# Editing a minibinder against a TipAS domain protein

The target is the TipAS antibiotic-recognition domain-containing protein from Pseudoclavibacter chungangensis.

Target sequence: MGSPPRRNWRCSASSIPTNTSTRRDRGGGDSPAWRSSRGRVARYTADDWTRITAEESAIRLAFATAMHDGRPADSDEATADAERARRHIDETYYACDHEFHRRLGDLYVADPRFAAGYEEVAGGLAAYVRDAIHANADRSASDSATA

Starting minibinder: SIKELLKKLQKALQEFLEADDAATAEKLMEEAQEIFAELLERVEENGADESDDDDEAFVVALMPIFFRKMVKLKEKRR

This is the structural model for those sequences.
């Protein structure tokens, strides 16, 4: 399912997508320099986006559940949710180490457009998520202090 | 250029909301994927040296919201 970015359906010569749905064709090779998140995002199908958005909803629900259960943002539960979120971003969209994840967490609180997506799930969730992200990153940073 | 690409996304979303058929909606979704792919390339280049990094975080934070909305609208348009 889904349509390729160009015309109807295209595929590269080294990758034979023989499905009946239309697909995009990059024409390029498997160059290491640009097979990053850019190449991946451009090739997601509608089914991929359904799975990706379902995982994101599950993550938001996990944070909300931990918060409503009274788990502190630096708890094992909330920081595990933050790591799940970090890995999801890293694997789906863009390389995401702990320091970049902190910046995302800050943005979720600072920008009403991003805060709204969390706040519609539960009041105070954006700040809880930001705090859990920072707590998760803090755990990682203490291990690198012995450079 | 990142701001110009973000304006294109905003327009694509608005057109998606107004689309009357599944084929048009599908084309707009593909267009958005291409624009985001280009945005990721641009922020990756800038994240190494000159940008204050807000653009990287903004682009990465926007994708989940944009595509969640488009998935919901596509399901509705069926």

All structures and binding outcomes here are computed predictions, and none was measured in an experiment.

1. The edit A37E, in the binder's second helix, ranked far worse than the starting design, which remained the reference. Ala37 had only grazed the target's Arg38 and Ala42. A glutamate might seem a natural partner for that arginine, but the variant had no reliable pose in which to check. The longer, charged side chain may not have fitted where the helix approaches the target.

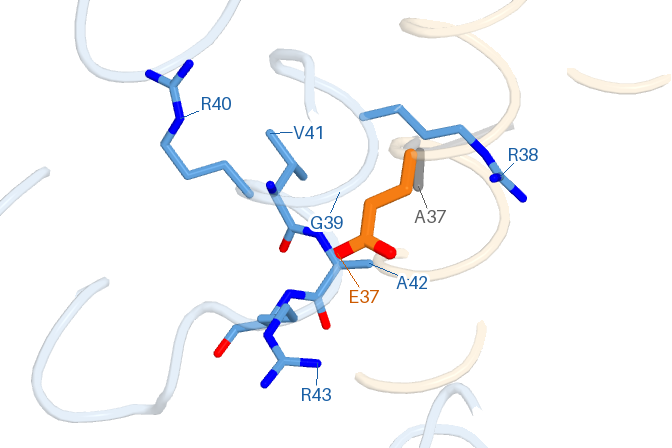
A37E is shown on the earlier design's pose near the target's Arg38, Val41 and Ala42, with the old side chain in gray, the new one in orange and target residues in blue. The close-ups each come from a single predicted structure, whose polar contacts are dashed; a bond that most other predictions lack is treated as absent in the text.

2. L40F+I65N+F67R was predicted to be severely damaging and was discarded. Leu40, in the second helix, had rested against the target's Arg38, Val41 and Tyr94. In the third helix, Ile65 had met target Phe114, and Phe67 had met target Trp49. The variant enlarged one hydrophobic side chain and made the others polar or charged. With no dependable pose, the blame could not be divided among them.

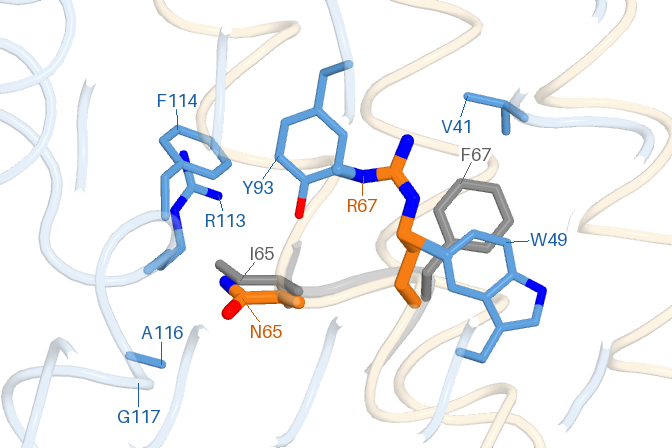
The F67R and I65N edits are shown with the target's Trp49, Tyr93, Arg113 and Phe114.

3. F58L+M63E+I65F, all in the third helix, ranked much lower than the reference and was dropped. Phe58 had lain against the target's Arg113 and Phe114, Met63 against its Val41 and Tyr93, and Ile65 against its Phe114. No trustworthy pose emerged. Burying a glutamate among nonpolar groups is usually costly, which made M63E a plausible culprit, though the reshaped side chains around Phe114 could also have contributed.

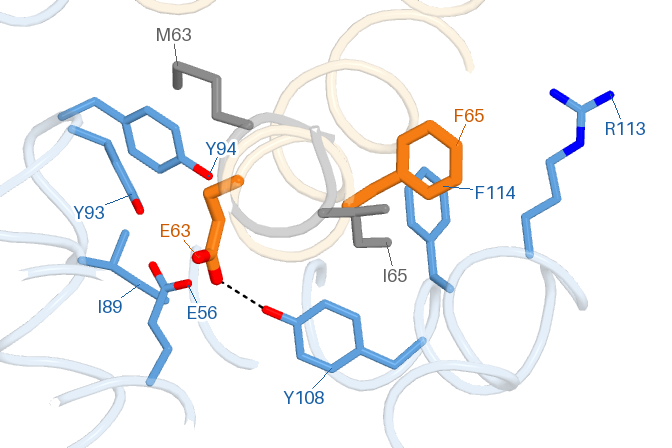
M63E and I65F appear with target residues including Tyr93, Tyr94, Arg113 and Phe114.

4. L40Y+V43T+A57E ranked far below the reference, so the starting design stayed. In the second helix, Leu40 had packed against the target's Tyr94 and Val43 had brushed it. Ala57, in the third helix, had sat on target Phe100. Every edit added polarity beside an aromatic ring, and those at positions 40 and 57 added bulk too. Either change could have disturbed the fit, but the pose was too uncertain to tell.

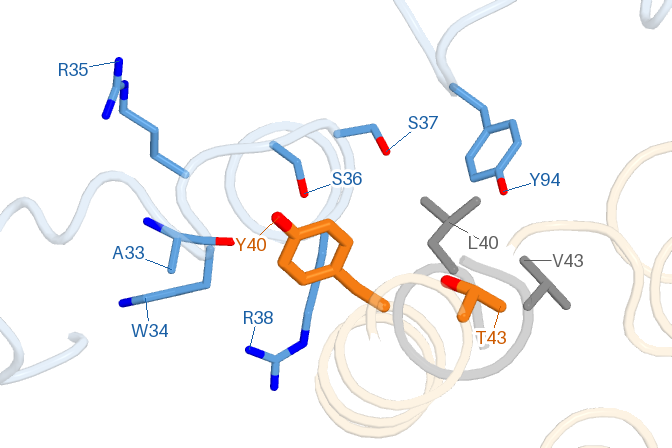
L40Y and V43T are laid onto the earlier design's pose near the target's Trp34, Arg38 and Tyr94.

5. E56K+I65N, both in the third helix, ranked better and became the reference. The binder's Glu56 had formed a hydrogen bond with target Tyr94 and a salt bridge with target Arg103. Lys56 gave these up but still lay against Tyr94 and Phe100, as a lysine's long hydrocarbon stem allows. Asn65 kept the isoleucine's contact with target Phe114 and added a hydrogen bond to the backbone of target Arg113. That bond may have helped, although the pose shifted and neither edit was tested alone. Its presence here showed that I65N need not have caused the collapse of variant 2.

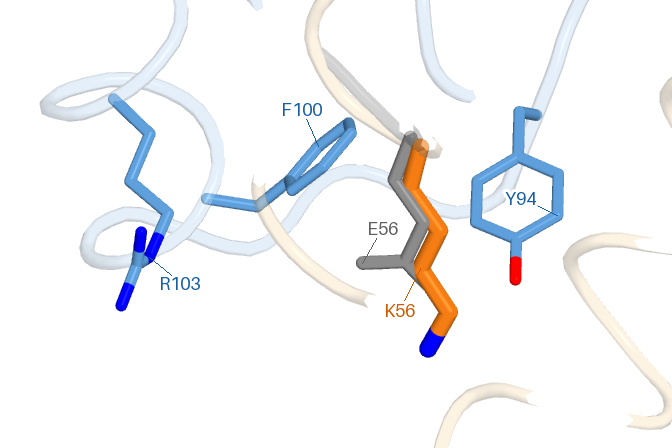
E56K is shown beside the target's Tyr94, Phe100 and Arg103.

6. D53E+P64M+R78Q was predicted to be advantageous and was carried forward as the reference. In the third helix, Pro64 had touched only the target's Tyr93, whereas Met64 also reached its Glu56 and Ile89. Methionine offers a longer, flexible nonpolar side chain and, unlike proline, preserves a helix's backbone hydrogen bonding, so it was a likely contributor, though not an isolated one. Glu53, earlier in that helix, touched target Arg103 as the aspartate had, and the terminal position 78 had no lasting contact in either form. As the pose adjusted, binder Ala57 reached target Leu104 and binder Arg68 gained a salt bridge with target Glu120.

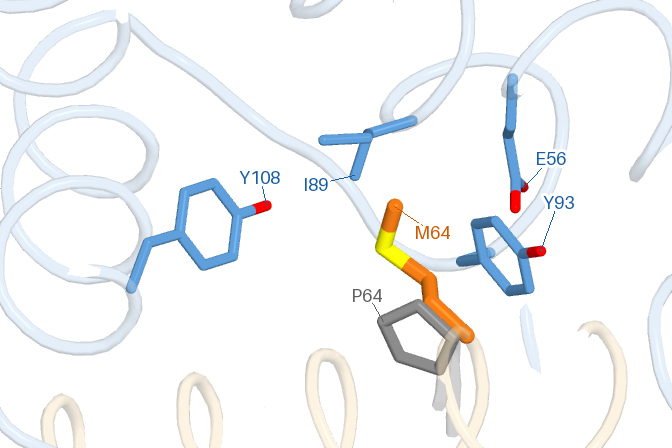
P64M is shown with the old binder laid onto the new pose, among the target's Glu56, Ile89, Tyr93 and Tyr108.

7. L40G+A61L+K69Y ranked lower and was not kept. In the reference pose Leu40 leaned on the target's Trp34, which Gly40 scarcely reached, and glycine also tends to destabilize helices. In the third helix, Leu61 extended the alanine's contact with target Phe114 to Leu104, Leu107 and Tyr108, but binder Asn65 lost its packing against Phe114. Position 69 had no persistent contact before or after. The glycine, crowding at position 61, or both could have outweighed the added hydrophobic contact.

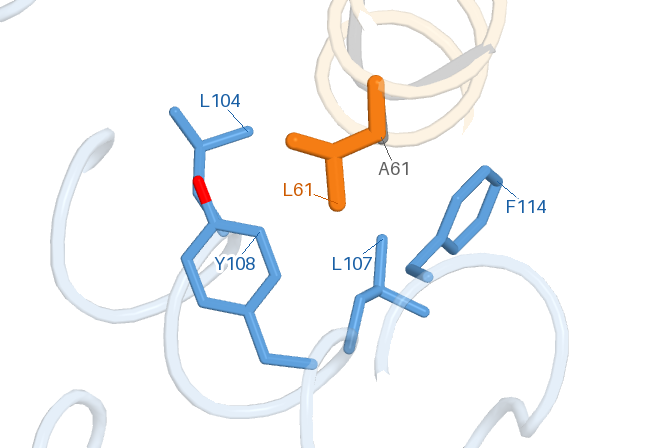
A61L is drawn among the target's Leu104, Leu107, Tyr108 and Phe114.

8. E45D was predicted to be tolerated, ranking about level with the reference, which was retained. Neither side chain at this second-helix position held a stable contact with the target. The pose moved, but shortening a side chain outside the interface while keeping its charge apparently mattered little.

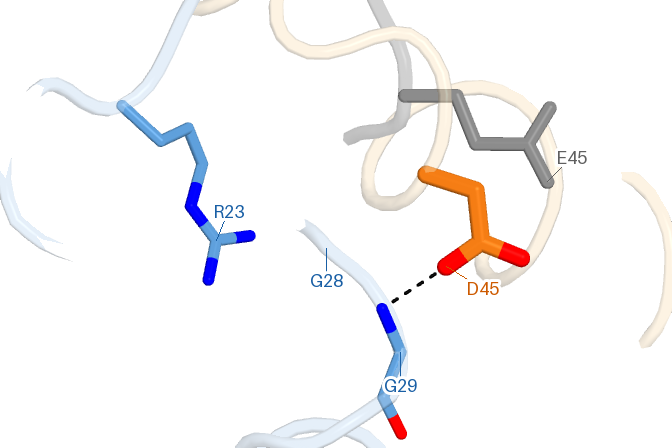
E45D is shown with the target's Arg23, Gly28 and Gly29.

9. D52A ranked higher and became the new reference. Neither Asp52 nor Ala52 engaged the target consistently, so direct contacts did not explain the gain. The position lies in an acidic stretch early in the binder's third helix. Alanine may have stabilized that helix or eased repulsion between its neighbouring charges, and the pose did shift.

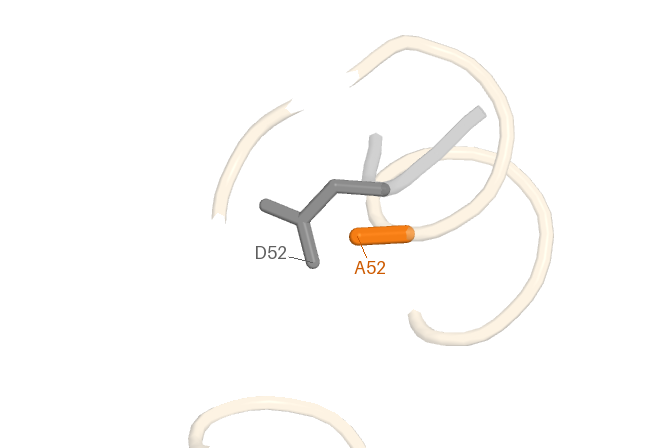
D52A is shown with no target residue close enough to be drawn.

10. Q33E left the ranking essentially unchanged and was not adopted. Gln33, in the second helix, had hydrogen-bonded to the backbone of the target's Val41, Ala42 and Tyr44. Glutamate lacks the amide that donates such bonds, and they disappeared. Glu33 nevertheless kept the hydrogen bond to target Trp49 and the packing against Val41, Tyr44 and Trp49. This suggested that the side chain's shape and its bond to the tryptophan mattered more than the backbone bonds.

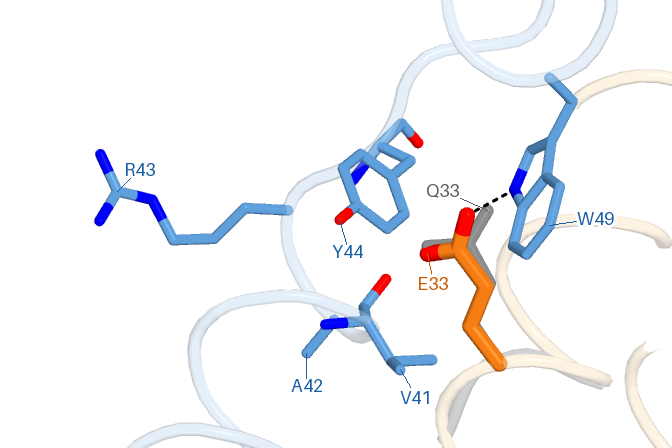
Q33E is shown with the target's Val41, Ala42, Tyr44 and Trp49.

11. On its own, F67R was predicted to be highly damaging, and the reference stood. Arg67 still touched the target's Trp49, as the phenylalanine had, and also reached its Thr53. However, the pose shifted: binder Met29 left Trp49, and binder Asp55 lost both its contact with target Trp9 and its salt bridge to target Arg10. Arginine can stack on tryptophan, but here it seemed a poor substitute for a neutral aromatic ring that helped seat the third helix.

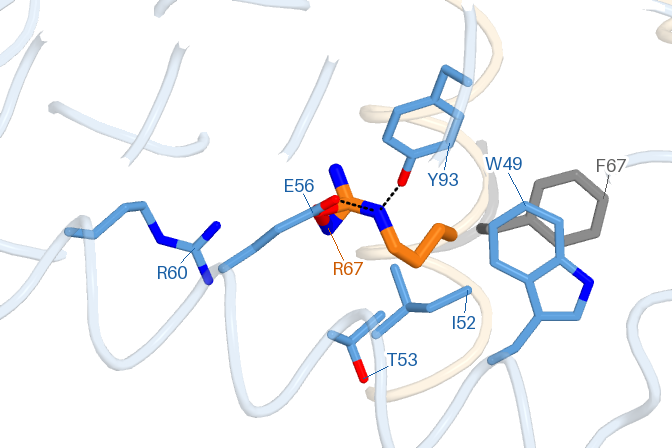
F67R is shown with target residues including Trp49, Thr53, Arg60 and Tyr93.

12. M63Y+F67R ranked worse than the reference and was set aside. Tyr63 kept the methionine's contact with target Tyr93 but exchanged Val41 for Trp49. Arg67 also lay on Trp49, while the binder's Met29, Gln33 and Val71 all lost their packing against it. The decline was milder than with F67R alone, so the tyrosine may have restored some aromatic contact around that tryptophan.

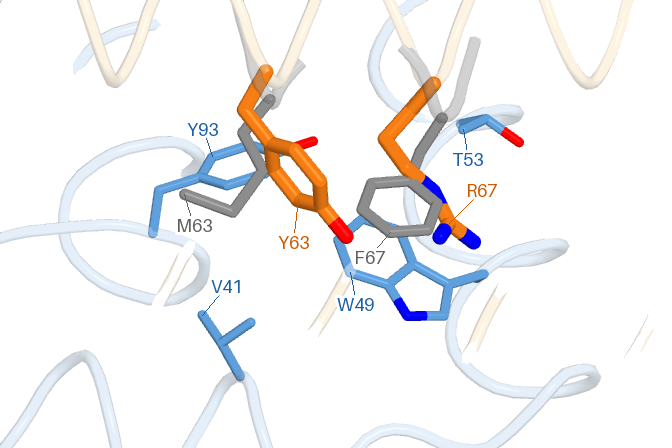
M63Y and F67R appear with the target's Val41, Trp49, Thr53 and Tyr93.

13. A37D+L40F+F67R ranked far lower and was rejected. Ala37 had nestled against the target's Arg38, but Asp37 hardly met it and formed no salt bridge. Phe40 contacted target Tyr94, as Leu40 did in the current reference, and Arg67 remained on target Trp49. Binder Gln33 lost its hydrogen bonds to the target backbone, suggesting that the second helix had moved. Since F67R alone had caused a large drop, the effects of the other edits were unclear.

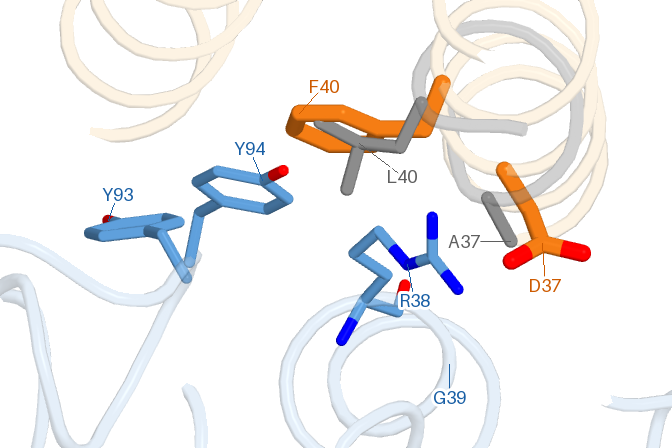
L40F and A37D are shown with the target's Arg38, Gly39, Tyr93 and Tyr94.

14. For A37D+F67R, the prediction was again heavy damage, and the reference was unchanged. Asp37 had no sustained target contact. Arg67 stayed on the target's Trp49, but binder Met29 left it, and binder Gln33 lost its bonds to the backbone of target Val41 and Ala42. F67R could account for the outcome, yet together with variants 1 and 13 it gave no sign that an acid at position 37 could exploit target Arg38.

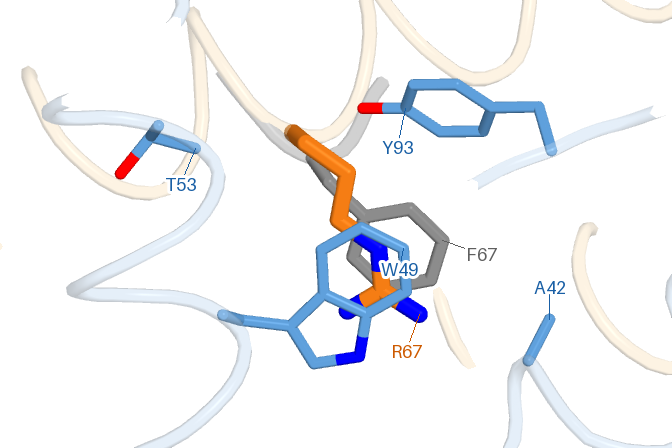
F67R is drawn with the target's Ala42, Trp49, Thr53 and Tyr93.

15. R42Q+D54E ranked about the same as the reference and was not carried forward. Position 42, in the second helix, made no regular target contact as either residue. In the third helix, Asp54 had formed a salt bridge with target Arg103, and the longer Glu54 paired with target Arg10 instead. Trading one arginine partner for another appeared to be an even exchange.

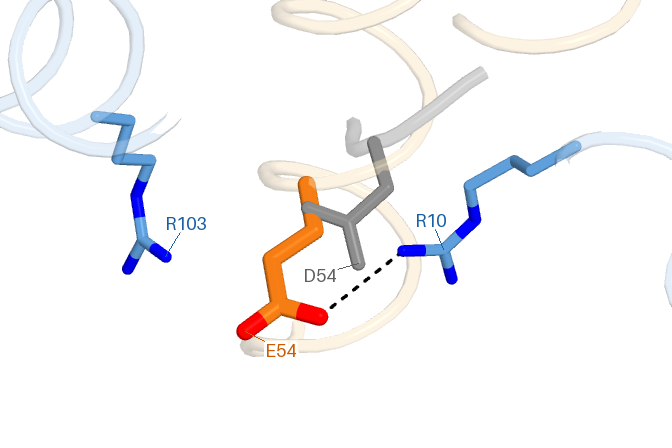
D54E is shown with the target's Arg10 and Arg103.

16. A57W+M64Y fell far below the reference in rank and was discarded. Ala57 had fitted against the target's Phe100 and Leu104, and Met64 against its Glu56, Ile89 and Tyr93. Large, rigid rings at these third-helix positions may have exceeded the available space. No credible pose was obtained, so a clash remained an inference and could not be assigned to either edit.

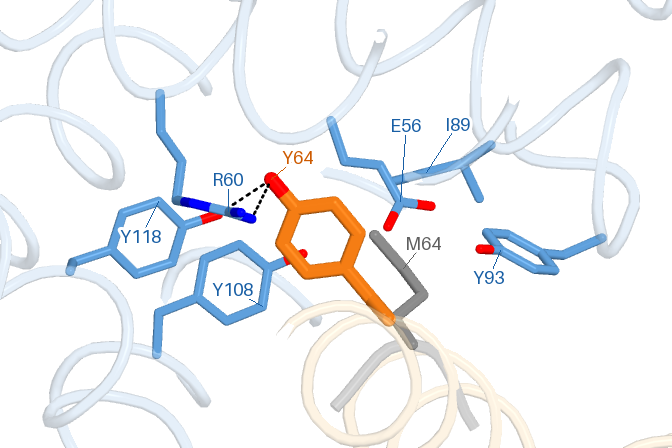
M64Y is shown with target residues including Glu56, Ile89, Tyr93 and Tyr108.

17. A61M+F67V+R68Q, all in the third helix, was predicted to be strongly damaging and was not retained. Like the earlier leucine, Met61 reached the target's Leu104, Leu107 and Tyr108 as well as Phe114. Val67 touched target Trp49, Thr53, Glu56 and Tyr93. Gln68 avoided the arginine's closeness to the like-charged target Arg60 but lost the salt bridge with target Glu120. Meanwhile, binder Ala57 left Leu104, and binder Asp55 parted from target Trp9 and Arg10. The new contacts may have reflected a displaced helix more than a better fit.

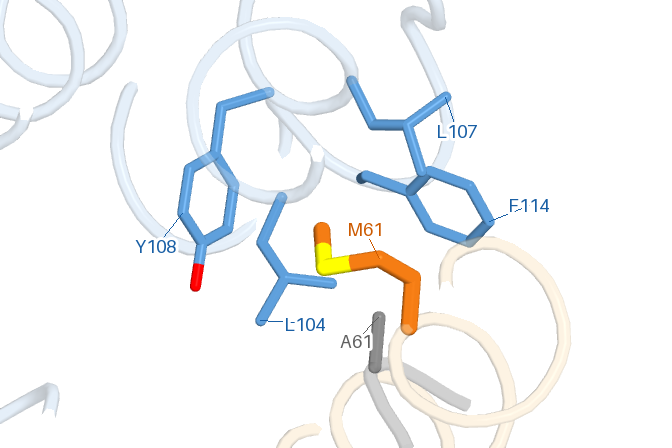
A61M is shown among the target's Leu104, Leu107, Tyr108 and Phe114.

18. L40F+F67R ranked much worse, leaving the reference in place. Phe40 kept the leucine's contact with target Tyr94 and added Val41, while Arg67 lay on target Trp49. As with F67R alone, binder Met29 lost Trp49 and binder Asp55 lost target Trp9. The larger side chain at position 40 evidently did not compensate for replacing Phe67.

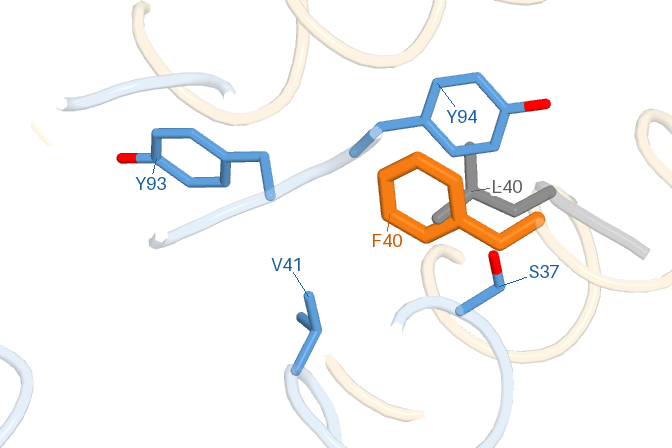
L40F is shown with the target's Ser37, Val41, Tyr93 and Tyr94.

The best design overall was variant 9, which carried D52A+D53E+E56K+P64M+I65N+R78Q. It ranked far better than the start, and its interface was predicted with confidence.

Final minibinder: SIKELLKKLQKALQEFLEADDAATAEKLMEEAQEIFAELLERVEENGADESAEDDKAFVVALMMNFFRKMVKLKEKRQ

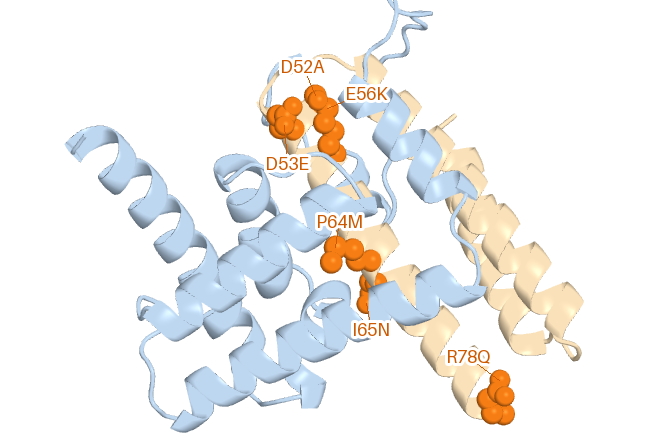
The final complex is shown with the target in pale blue, the binder in pale orange and the side chains that differ from the start as orange spheres.

For this target, the predictions favor a binder whose second and third helices cover a series of aromatic side chains. The target's Trp49 is met by binder Met29, Gln33, Val71 and Phe67. The clearest preference is to keep that phenylalanine, since every variant replacing it ranked lower, whereas position 33 accepts glutamine or glutamate. Binder Met63 and Met64 supply flexible nonpolar packing on target Tyr93, and Leu40, Lys56 and Val60 cover target Tyr94. Binder Phe58, Leu62 and Asn65 surround target Phe114, with the asparagine also bonding to the neighbouring backbone. The methionine at 64, lysine at 56 and asparagine at 65 are supported only as parts of combined edits.

The predictions also favor keeping alanine at binder positions 37, 57 and 61, although the larger residues at 57 and 61 were tried only alongside other edits. Alanine is preferred over aspartate at 52, outside the contact surface. Around the edge, the modelled interface pairs binder acids with the target's Arg10, Arg38 and Arg103, and binder Arg68 and Lys72 with its Glu120. The changes to avoid are arginine at 67, an acid at 37 and, more tentatively, added bulk where the third helix already lies close to the target.